Designing a minibinder for a bacterial helix-turn-helix transcriptional regulator

The starting design is a minibinder of 64 residues, whose three helices lie against a bacterial helix-turn-helix transcriptional regulator.

Target sequence: MESYLDIERLASLVRKKRGSRGLRETATDIGNVSPSTLSRVESGKMPDMETFVALCNWLQVPPAELFRTSKEEQLDTPEAIAIQLRADKNLDPAIANALASLVKAAYRDLSQNDGELKQDP

Starting binder sequence: SNALYYAMLIAFAVFFRELERRGIPASKIPYKLYLRLVREARAKDLTPQEFYELFKKEVKKYLN

The predicted pose of the binder on its target:
């Protein structure tokens, strides 16, 4: 699941924008990010989602540019993702089933056009 | 907590893919939307389903 984020590109952008500035000074400039968290991201460690969004805002890069799904030709299918979630031993089975259902609902709801015929303009 | 994190990744990934498929520039989506959704979900300890319902309500207007 964490492979969805292009962490190497994020780390590279963060290092480049920080440049020669100190970690504490930079973390203060970003806001709501600790110096240790900033260091971990620069070393290629996955951030939590709030940190990720805060970094994207500071970098002035839309979060979508750092999700592999916009650069990958395909996500795994909803069915494959559901299998991965149900196989994850760190998830309670009831939660894994709820997430699997969420995946299918998101693909259906967000990708669905009302049963309109595909017509030329 | 891990469940919520996965829910956020899934919801964001599907939304971003749909923006690209429809040709909607990612830059049109305000950063404050993402930040508010993530913060509200964590502050209220939302379940994956509760997060998804909040997310869907907030992002559908960008997909019209």
């Amino acid at each position: 699941m964490e492979s969805y984020l292009d962490i190497e590109r994020l780390a590279s952008l963060v290092r480049k924008k920080r440049g020669s500035r100190g970690l504490r000074e930079t973390a203060t400039d970003i806001g709501n990010v600790s110096p240790s968290t900033l260091s971990r991201v620069e070393s290629g460690k996955m951030p939590d989602m709030e940190t990720f969004v805060a970094l994207c805002n500071w970098l002035q890069v839309p979060p979508a540019e750092l999700f592999r799904t916009s650069k990958e030709e395909q996500l795994d299918t909803p069915e494959a993702i559901a299998i991965q979630l149900r196989a994850d031993k760190n998830l309670d089975p009831a939660i894994a089933n709820a997430l699997a259902s969420l995946v299918k609902a998101a693909y259906r709801d967000l990708s669905q056009n009302d049963g309109e015929l595909k017509q030329d303009p | 907590s891990n469940a919520l994190y996965y829910a956020m990744l899934i919801a964001f990934a599907v939304f971003f893919r749909e923006l690209e498929r429809r040709g909607i520039p990612a830059s049109k989506i305000p950063y404050k939307l993402y930040l508010r959704l993530v913060r509200e979900a964590r502050a209220k300890d939302l379940t994956p389903q509760e997060f998804y319902e909040l997310f869907k309500k907030e992002v559908k207007k960008y997909l019209n």

The binder's first helix supplies much of the interface. Its L9, F12 and F16 gather around target F67, while I10 and V14 face the target helix running from L102 toward L110. The second binder helix covers target E50, V53 and P63, and the third brings Y52 and K56 to target D109.

All structures here are computed, and every effect on binding is a judgment about a modelled interface, not a measurement. Each round edits the incumbent, the best design so far.

1. Binder Y5, in the first helix, rests against target D48 and M49. How does Y5Q compare with the starting design? It is predicted to match it. Glutamine stays beside target D48 and hydrogen bonds to the backbone of P47 and M49, so polar contacts may make up for the missing ring. The incumbent stays.

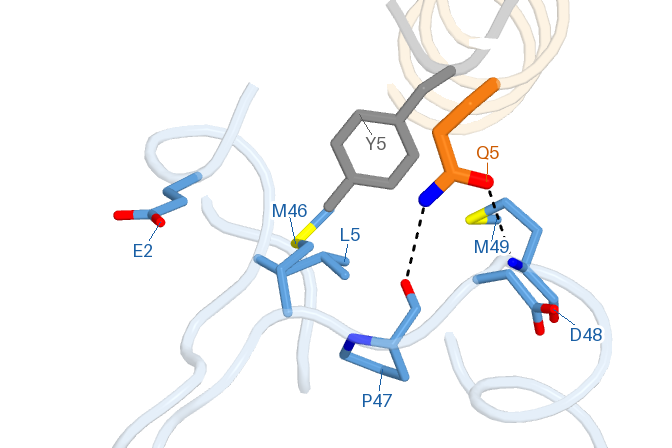
Y5Q beside target P47, D48 and M49, with the old side chain gray, the new one orange and target residues blue. Throughout, dashed lines are the polar contacts of just the one model drawn; a bond that most other predictions lack is treated as absent in the text.

2. Binder E20, late in the first helix, touches target S70. Does binding rise after E20Y? Yes, predicted binding rises, and this becomes the incumbent. Tyrosine reaches both S70 and K71 of the target, although binder Y31 loses its hydrogen bonds to the target backbone. The ring probably offers this stretch a broader surface than glutamate does.

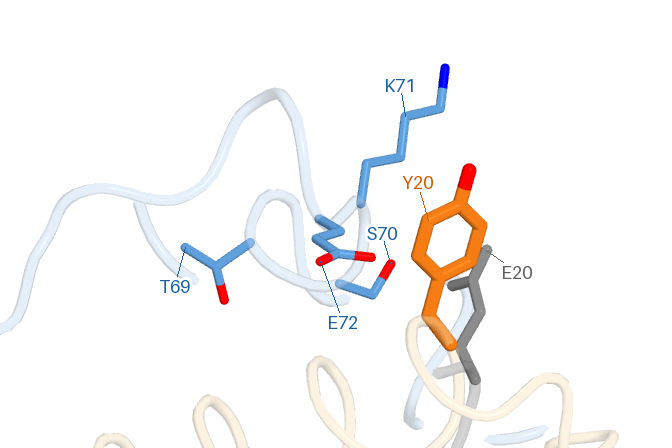
E20Y with target T69, S70, K71 and E72.

3. Binder Y6 lies against target M1, L91 and L99, and binder L9 against target L5, M49 and F67. If Y6E and L9F are made together, does binding suffer? Yes, it is predicted to suffer badly. Phenylalanine adds target M46, but glutamate keeps only L99. Placing a charge among nonpolar side chains is a plausible cause, though the larger residue at position 9 may share the blame.

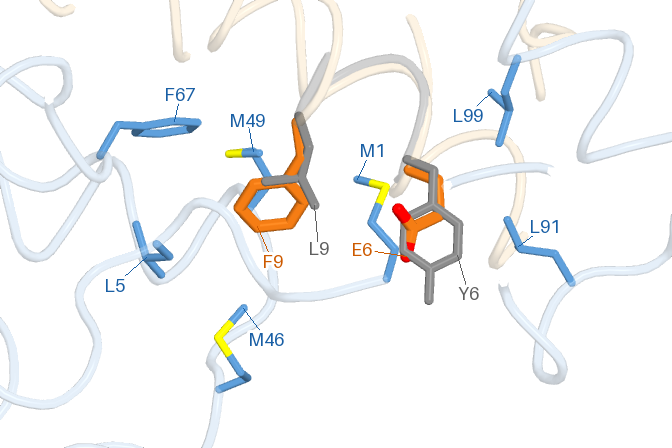
Y6E and L9F among target M1, M46, M49, F67, L91 and L99.

4. Binder Y5 still sits by target P47, D48 and M49, while binder F12 meets target M49 and F67. Is the binder weaker or stronger with Y5Q and F12M? Stronger, by prediction, and both replacements enter the incumbent. Glutamine hydrogen bonds to the backbone of target M49, and methionine keeps the ring's partners. Since Y5Q was neutral earlier, a better fit by flexible methionine is a reasonable guess, but F12M is not tested alone.

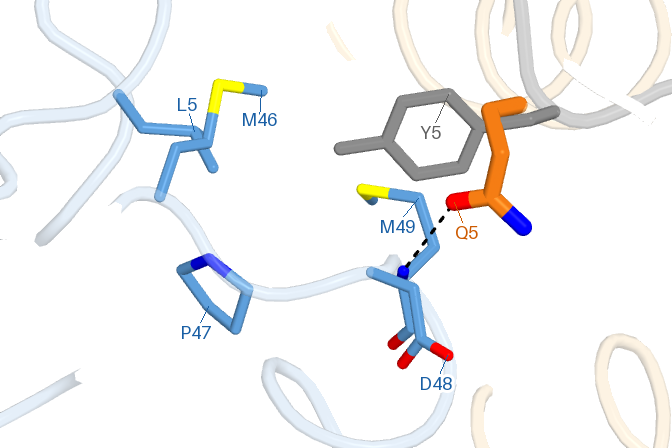
Y5Q near target M46, P47, D48 and M49.

5. Binder I10 nestles among target M1, L102 and V103. Should I10K be avoided? Yes, predicted binding drops steeply. The variant cannot be placed reliably on the target, probably because this greasy patch offers lysine's charge nothing in exchange for the water it must shed.

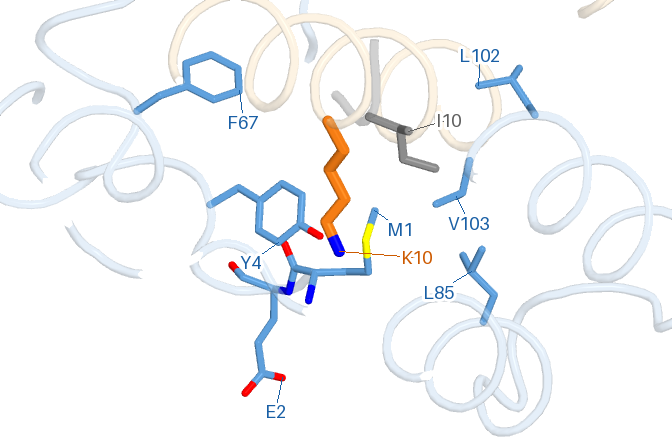
I10K laid onto the earlier design's pose, near target M1, L102 and V103.

6. Binder N2 only grazes target N90, and binder E18 touches target S111. How does a design with N2T and E18Y measure up? It is predicted to underperform the incumbent. Threonine remains peripheral, while tyrosine adds target L110 and binder L63 loses its contact with that leucine. Rearranged packing there may be the cost, but this round cannot separate the two replacements.

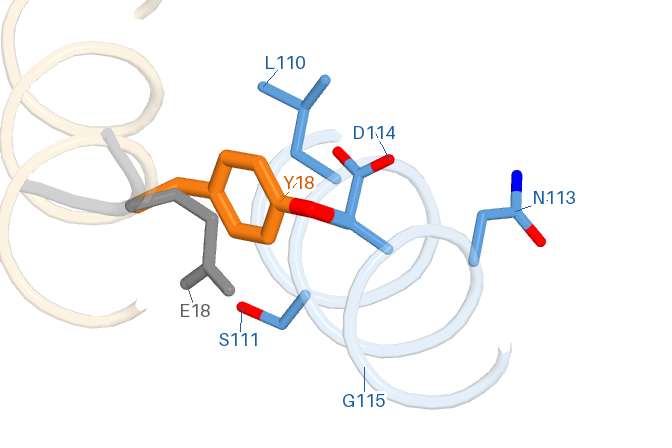
E18Y with target L110, S111, N113 and D114.

7. Binder Y52, in the third helix, lies along target L102, A105, A106 and D109, hydrogen bonding to D109 and the A105 backbone. Does binding rise after Y52P? No, computed binding falls sharply, and no dependable bound arrangement emerges. Proline removes both ring and hydroxyl and tends to break helices, so the damage may extend to the fold.

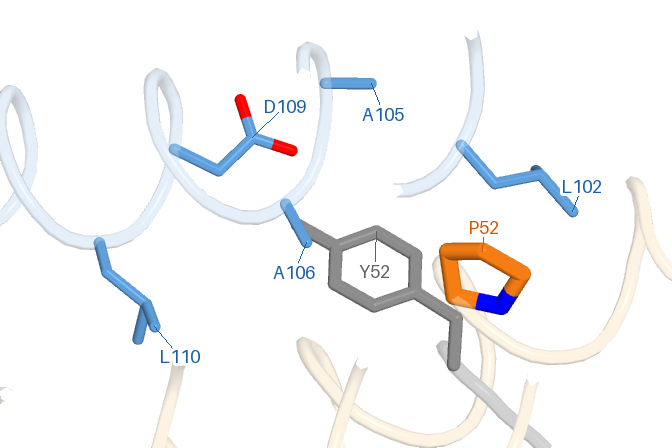
Y52P facing target L102, A105, A106 and D109.

8. Return to binder E18, next to target S111. If E18I is made alone, does binding suffer? Yes, it is expected to. Isoleucine gains target L110, but binder V14 loses that same partner and binder I10 loses target L102. As in round 6, a new contact with the leucine seems to come at the expense of existing packing.

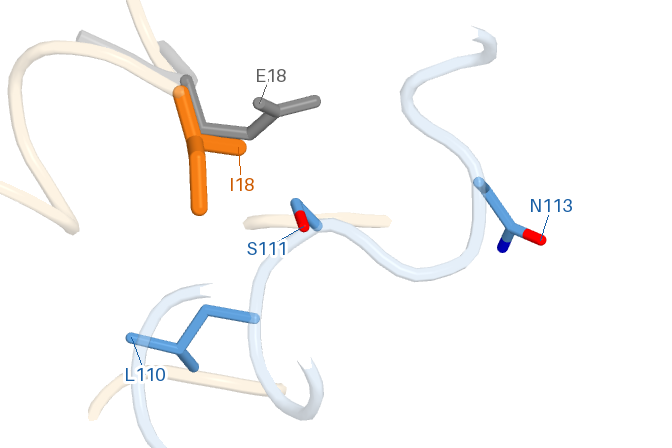
E18I beside target L110, S111 and N113.

9. Binder A13 touches target Y4 and F67, and binder R42, in the second helix, forms a salt bridge with target E50. Do A13G and R42K leave the binder weaker or stronger? Weaker, in the prediction. Lysine pairs with both D48 and E50 of the target, and the glycine backbone bonds to target T69, but alanine's nonpolar contacts vanish. That loss, with glycine's tendency to loosen helices, may outweigh the gains, though neither replacement is isolated.

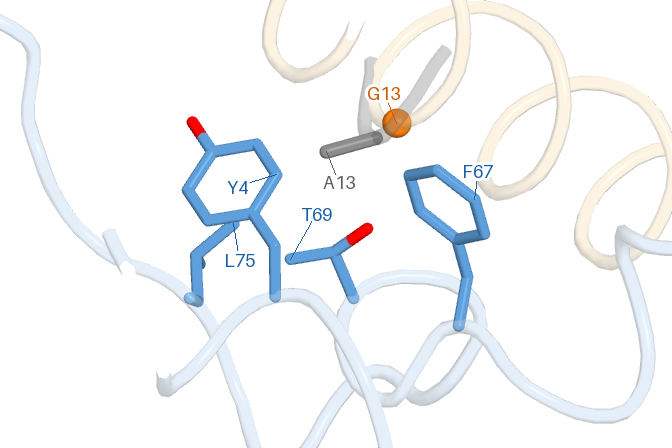
A13G with target Y4, F67, T69 and L75.

10. Binder M8, in the first helix, leans on target M49. Is M8Q one to avoid? Yes, modelled binding drops a long way, leaving the binder's placement uncertain. Glutamine is similar in length but polar, which suggests that this methionine pairing depends on hydrophobic character.

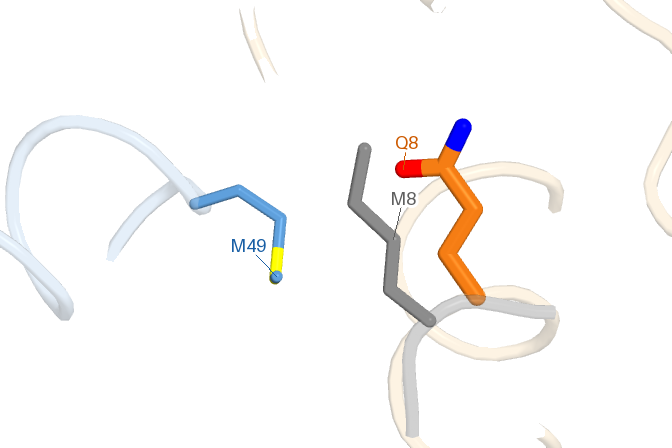
M8Q next to target M49.

11. Binder R22, at the end of the first helix, only brushes target L110 and N113. How does R22M fare against the incumbent? It is predicted to do far worse, with no trustworthy bound structure. Such faint original contacts do not explain so large a loss.

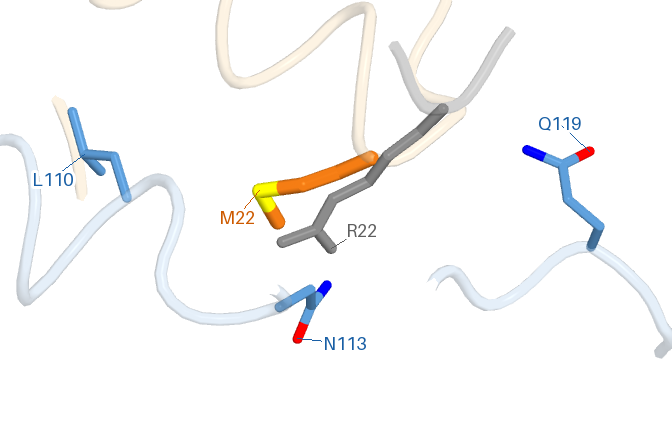
R22M laid onto the earlier design's pose, near target L110, N113 and Q119.

12. In the same helix, binder F15 scarcely reaches target L110, while binder R21 forms a salt bridge with target D114. Does binding rise with F15Y and R21Q? No, it is predicted to fall heavily, and the complex is too uncertain to read. Glutamine cannot keep the charge pair, and tyrosine's hydroxyl may disturb local packing. Either could be responsible.

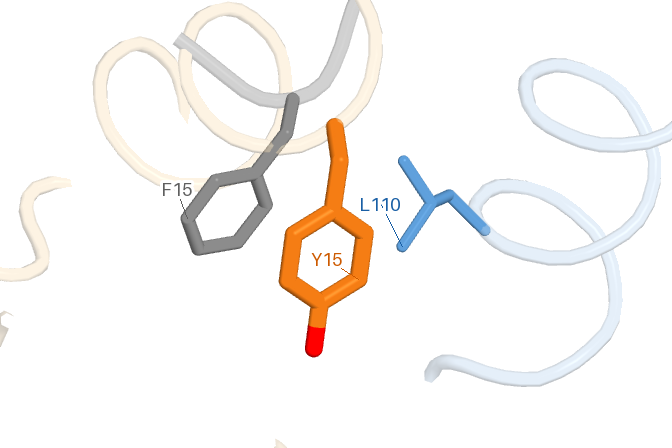
F15Y beside target L110.

13. Binder F16 covers target P63, A64 and F67. Would binding suffer with F16I? Yes, severely, according to the prediction. Isoleucine keeps target A64 and F67 but gives up P63, which binder M12 now touches, and binder I10 loses target L102. A short, branched side chain apparently cannot fill the ring's space, even though it is hydrophobic.

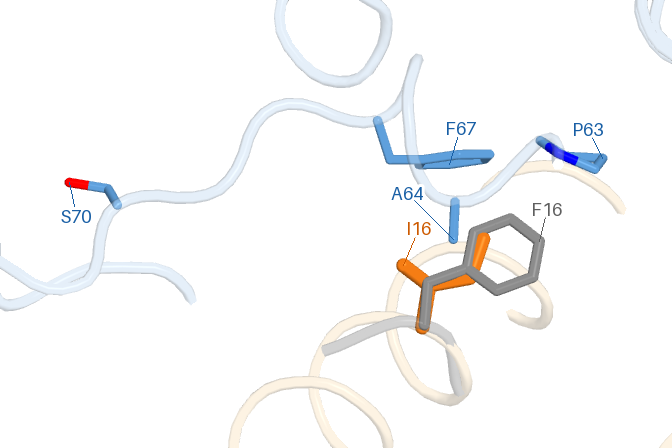
F16I among target P63, A64, F67 and S70.

14. Binder Y20 rests on target S70. Weaker or stronger with Y20E, which restores the starting residue? Much weaker, as modelled. Glutamate only skims target T69, and binder Y6 loses target L85. The direction agrees with round 2 and again suggests that the ring provides useful packing.

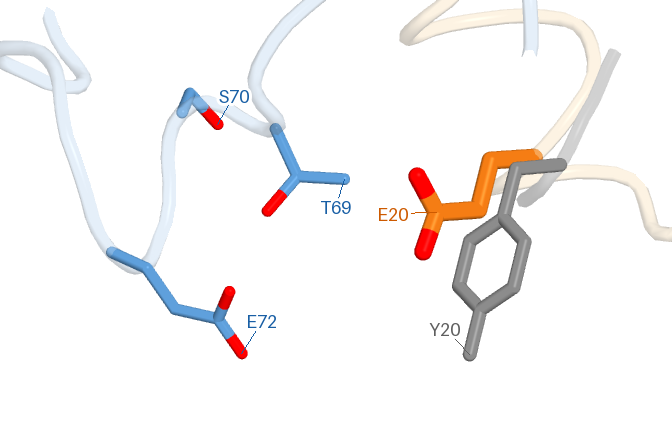
Y20E with target T69, S70 and E72.

15. Y20K puts the opposite charge in place of the ring that meets target S70. Should it be avoided? Yes, predicted binding drops. Lysine keeps the contact with target S70 and even hydrogen bonds to its backbone, but a flexible chain may be a poor substitute for a flat, rigid surface.

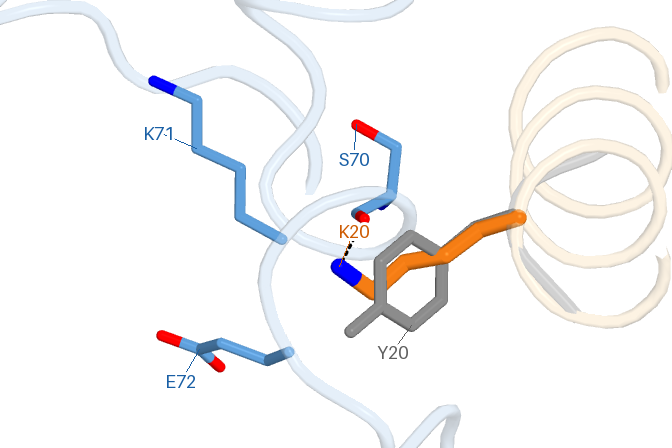
Y20K beside target S70, K71 and E72.

16. Binder Y20 touches target S70, and binder Y31, in the second helix, lies against target Q60, V61 and P62. How does the pair Y20F and Y31M compare? It is predicted to match the incumbent, which stays. Phenylalanine meets target S70 and K71, while methionine keeps the old partners and adds target C56 and N57. The hydroxyl at position 20 looks dispensable, although the two replacements could be offsetting each other.

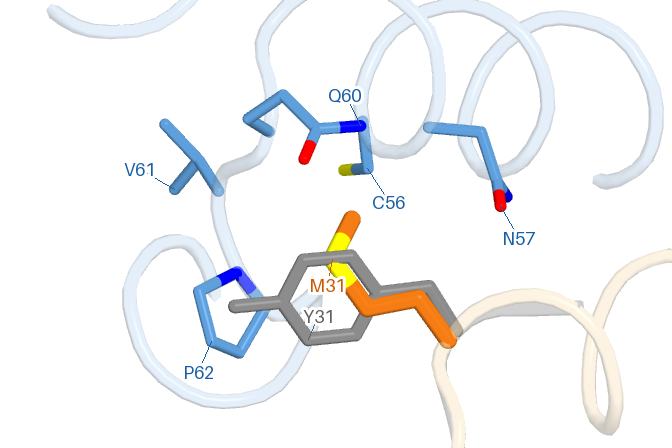
Y31M among target C56, N57, Q60, V61 and P62.

17. Consider binder Y20 against target S70 again. Does binding rise after Y20R? No, computed binding falls. Arginine shifts to target T69, and binder R17 stops packing against target L75. Every charged residue tried here trails tyrosine, so aromatic shape probably matters more than a charge of either sign.

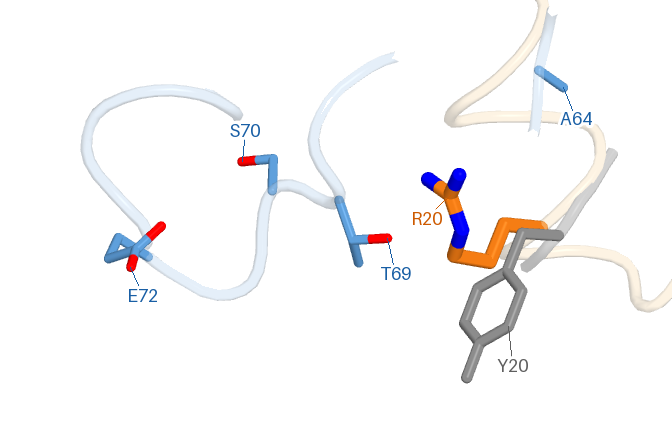
Y20R with target A64, T69, S70 and E72.

18. Binder Q5 touches target D48 and bonds to the M49 backbone, while binder V14 fits among target A106, Y107 and L110. If Q5K and V14I are made, does binding suffer? Yes, the predicted loss is large, and the binder finds no convincing seat. Lysine might seem suited to the nearby aspartate, and isoleucine adds just one carbon. Crowding at position 14 or disrupted bonding at position 5 is possible, but the cause is unresolved.

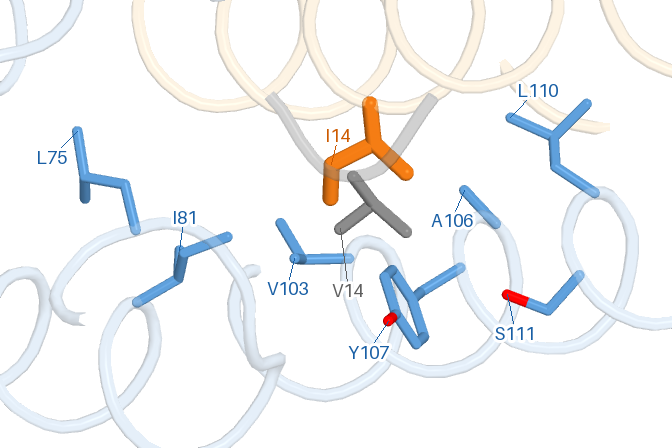
V14I among target V103, A106, Y107 and L110.

19. Binder A26, in the loop after the first helix, touches target P62. Should A26L be avoided? Yes, expected binding drops greatly, and no reliable complex is obtained. The likely reason is that this close approach leaves room for a methyl group but not for leucine.

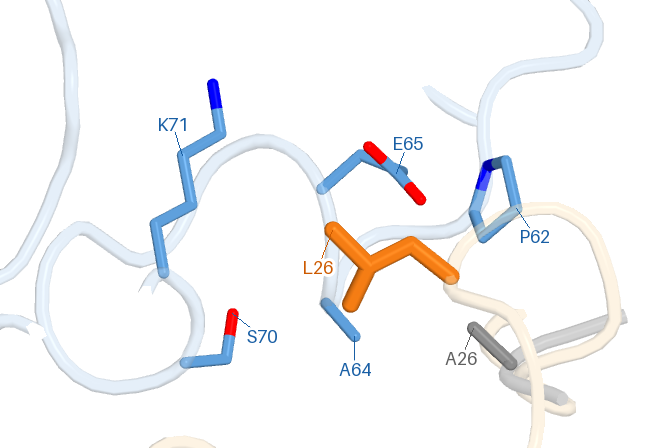
A26L laid onto the earlier design's pose, near target P62, A64 and E65.

The best design overall is the incumbent from round 4, carrying Y5Q, F12M and E20Y. It is predicted to bind far better than the start, and its interface is modelled with confidence.

Final binder sequence: SNALQYAMLIAMAVFFRELYRRGIPASKIPYKLYLRLVREARAKDLTPQEFYELFKKEVKKYLN

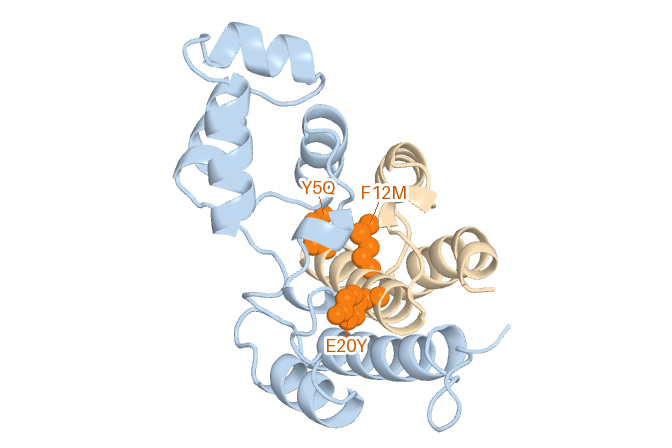
The whole final complex, with the target pale blue, the binder pale orange and the side chains changed by Y5Q, F12M and E20Y as orange spheres.

What, then, does this target want? The predictions favor a largely nonpolar face on the binder's first helix: M8 and M12 against target M49, I10 against target L102 and V103, and the F16 ring over target P63 and F67. They also favor an aromatic residue at binder position 20 beside target S70, a small one at 26 against target P62, and Y52 in an intact third helix by target D109. Glutamine suits binder position 5, where it can bond to the target backbone.

The predictions argue against charge at binder positions 10 and 20, a polar side chain at 8, a smaller branched one at 16, bulk at 26 and proline at 52. Paired replacements give weaker grounds for keeping binder Y6, A13, V14 and R21. At the rim, they favor leaving binder E18 and R22 as they are, since hydrophobic replacements lower predicted binding even where the original contacts look modest.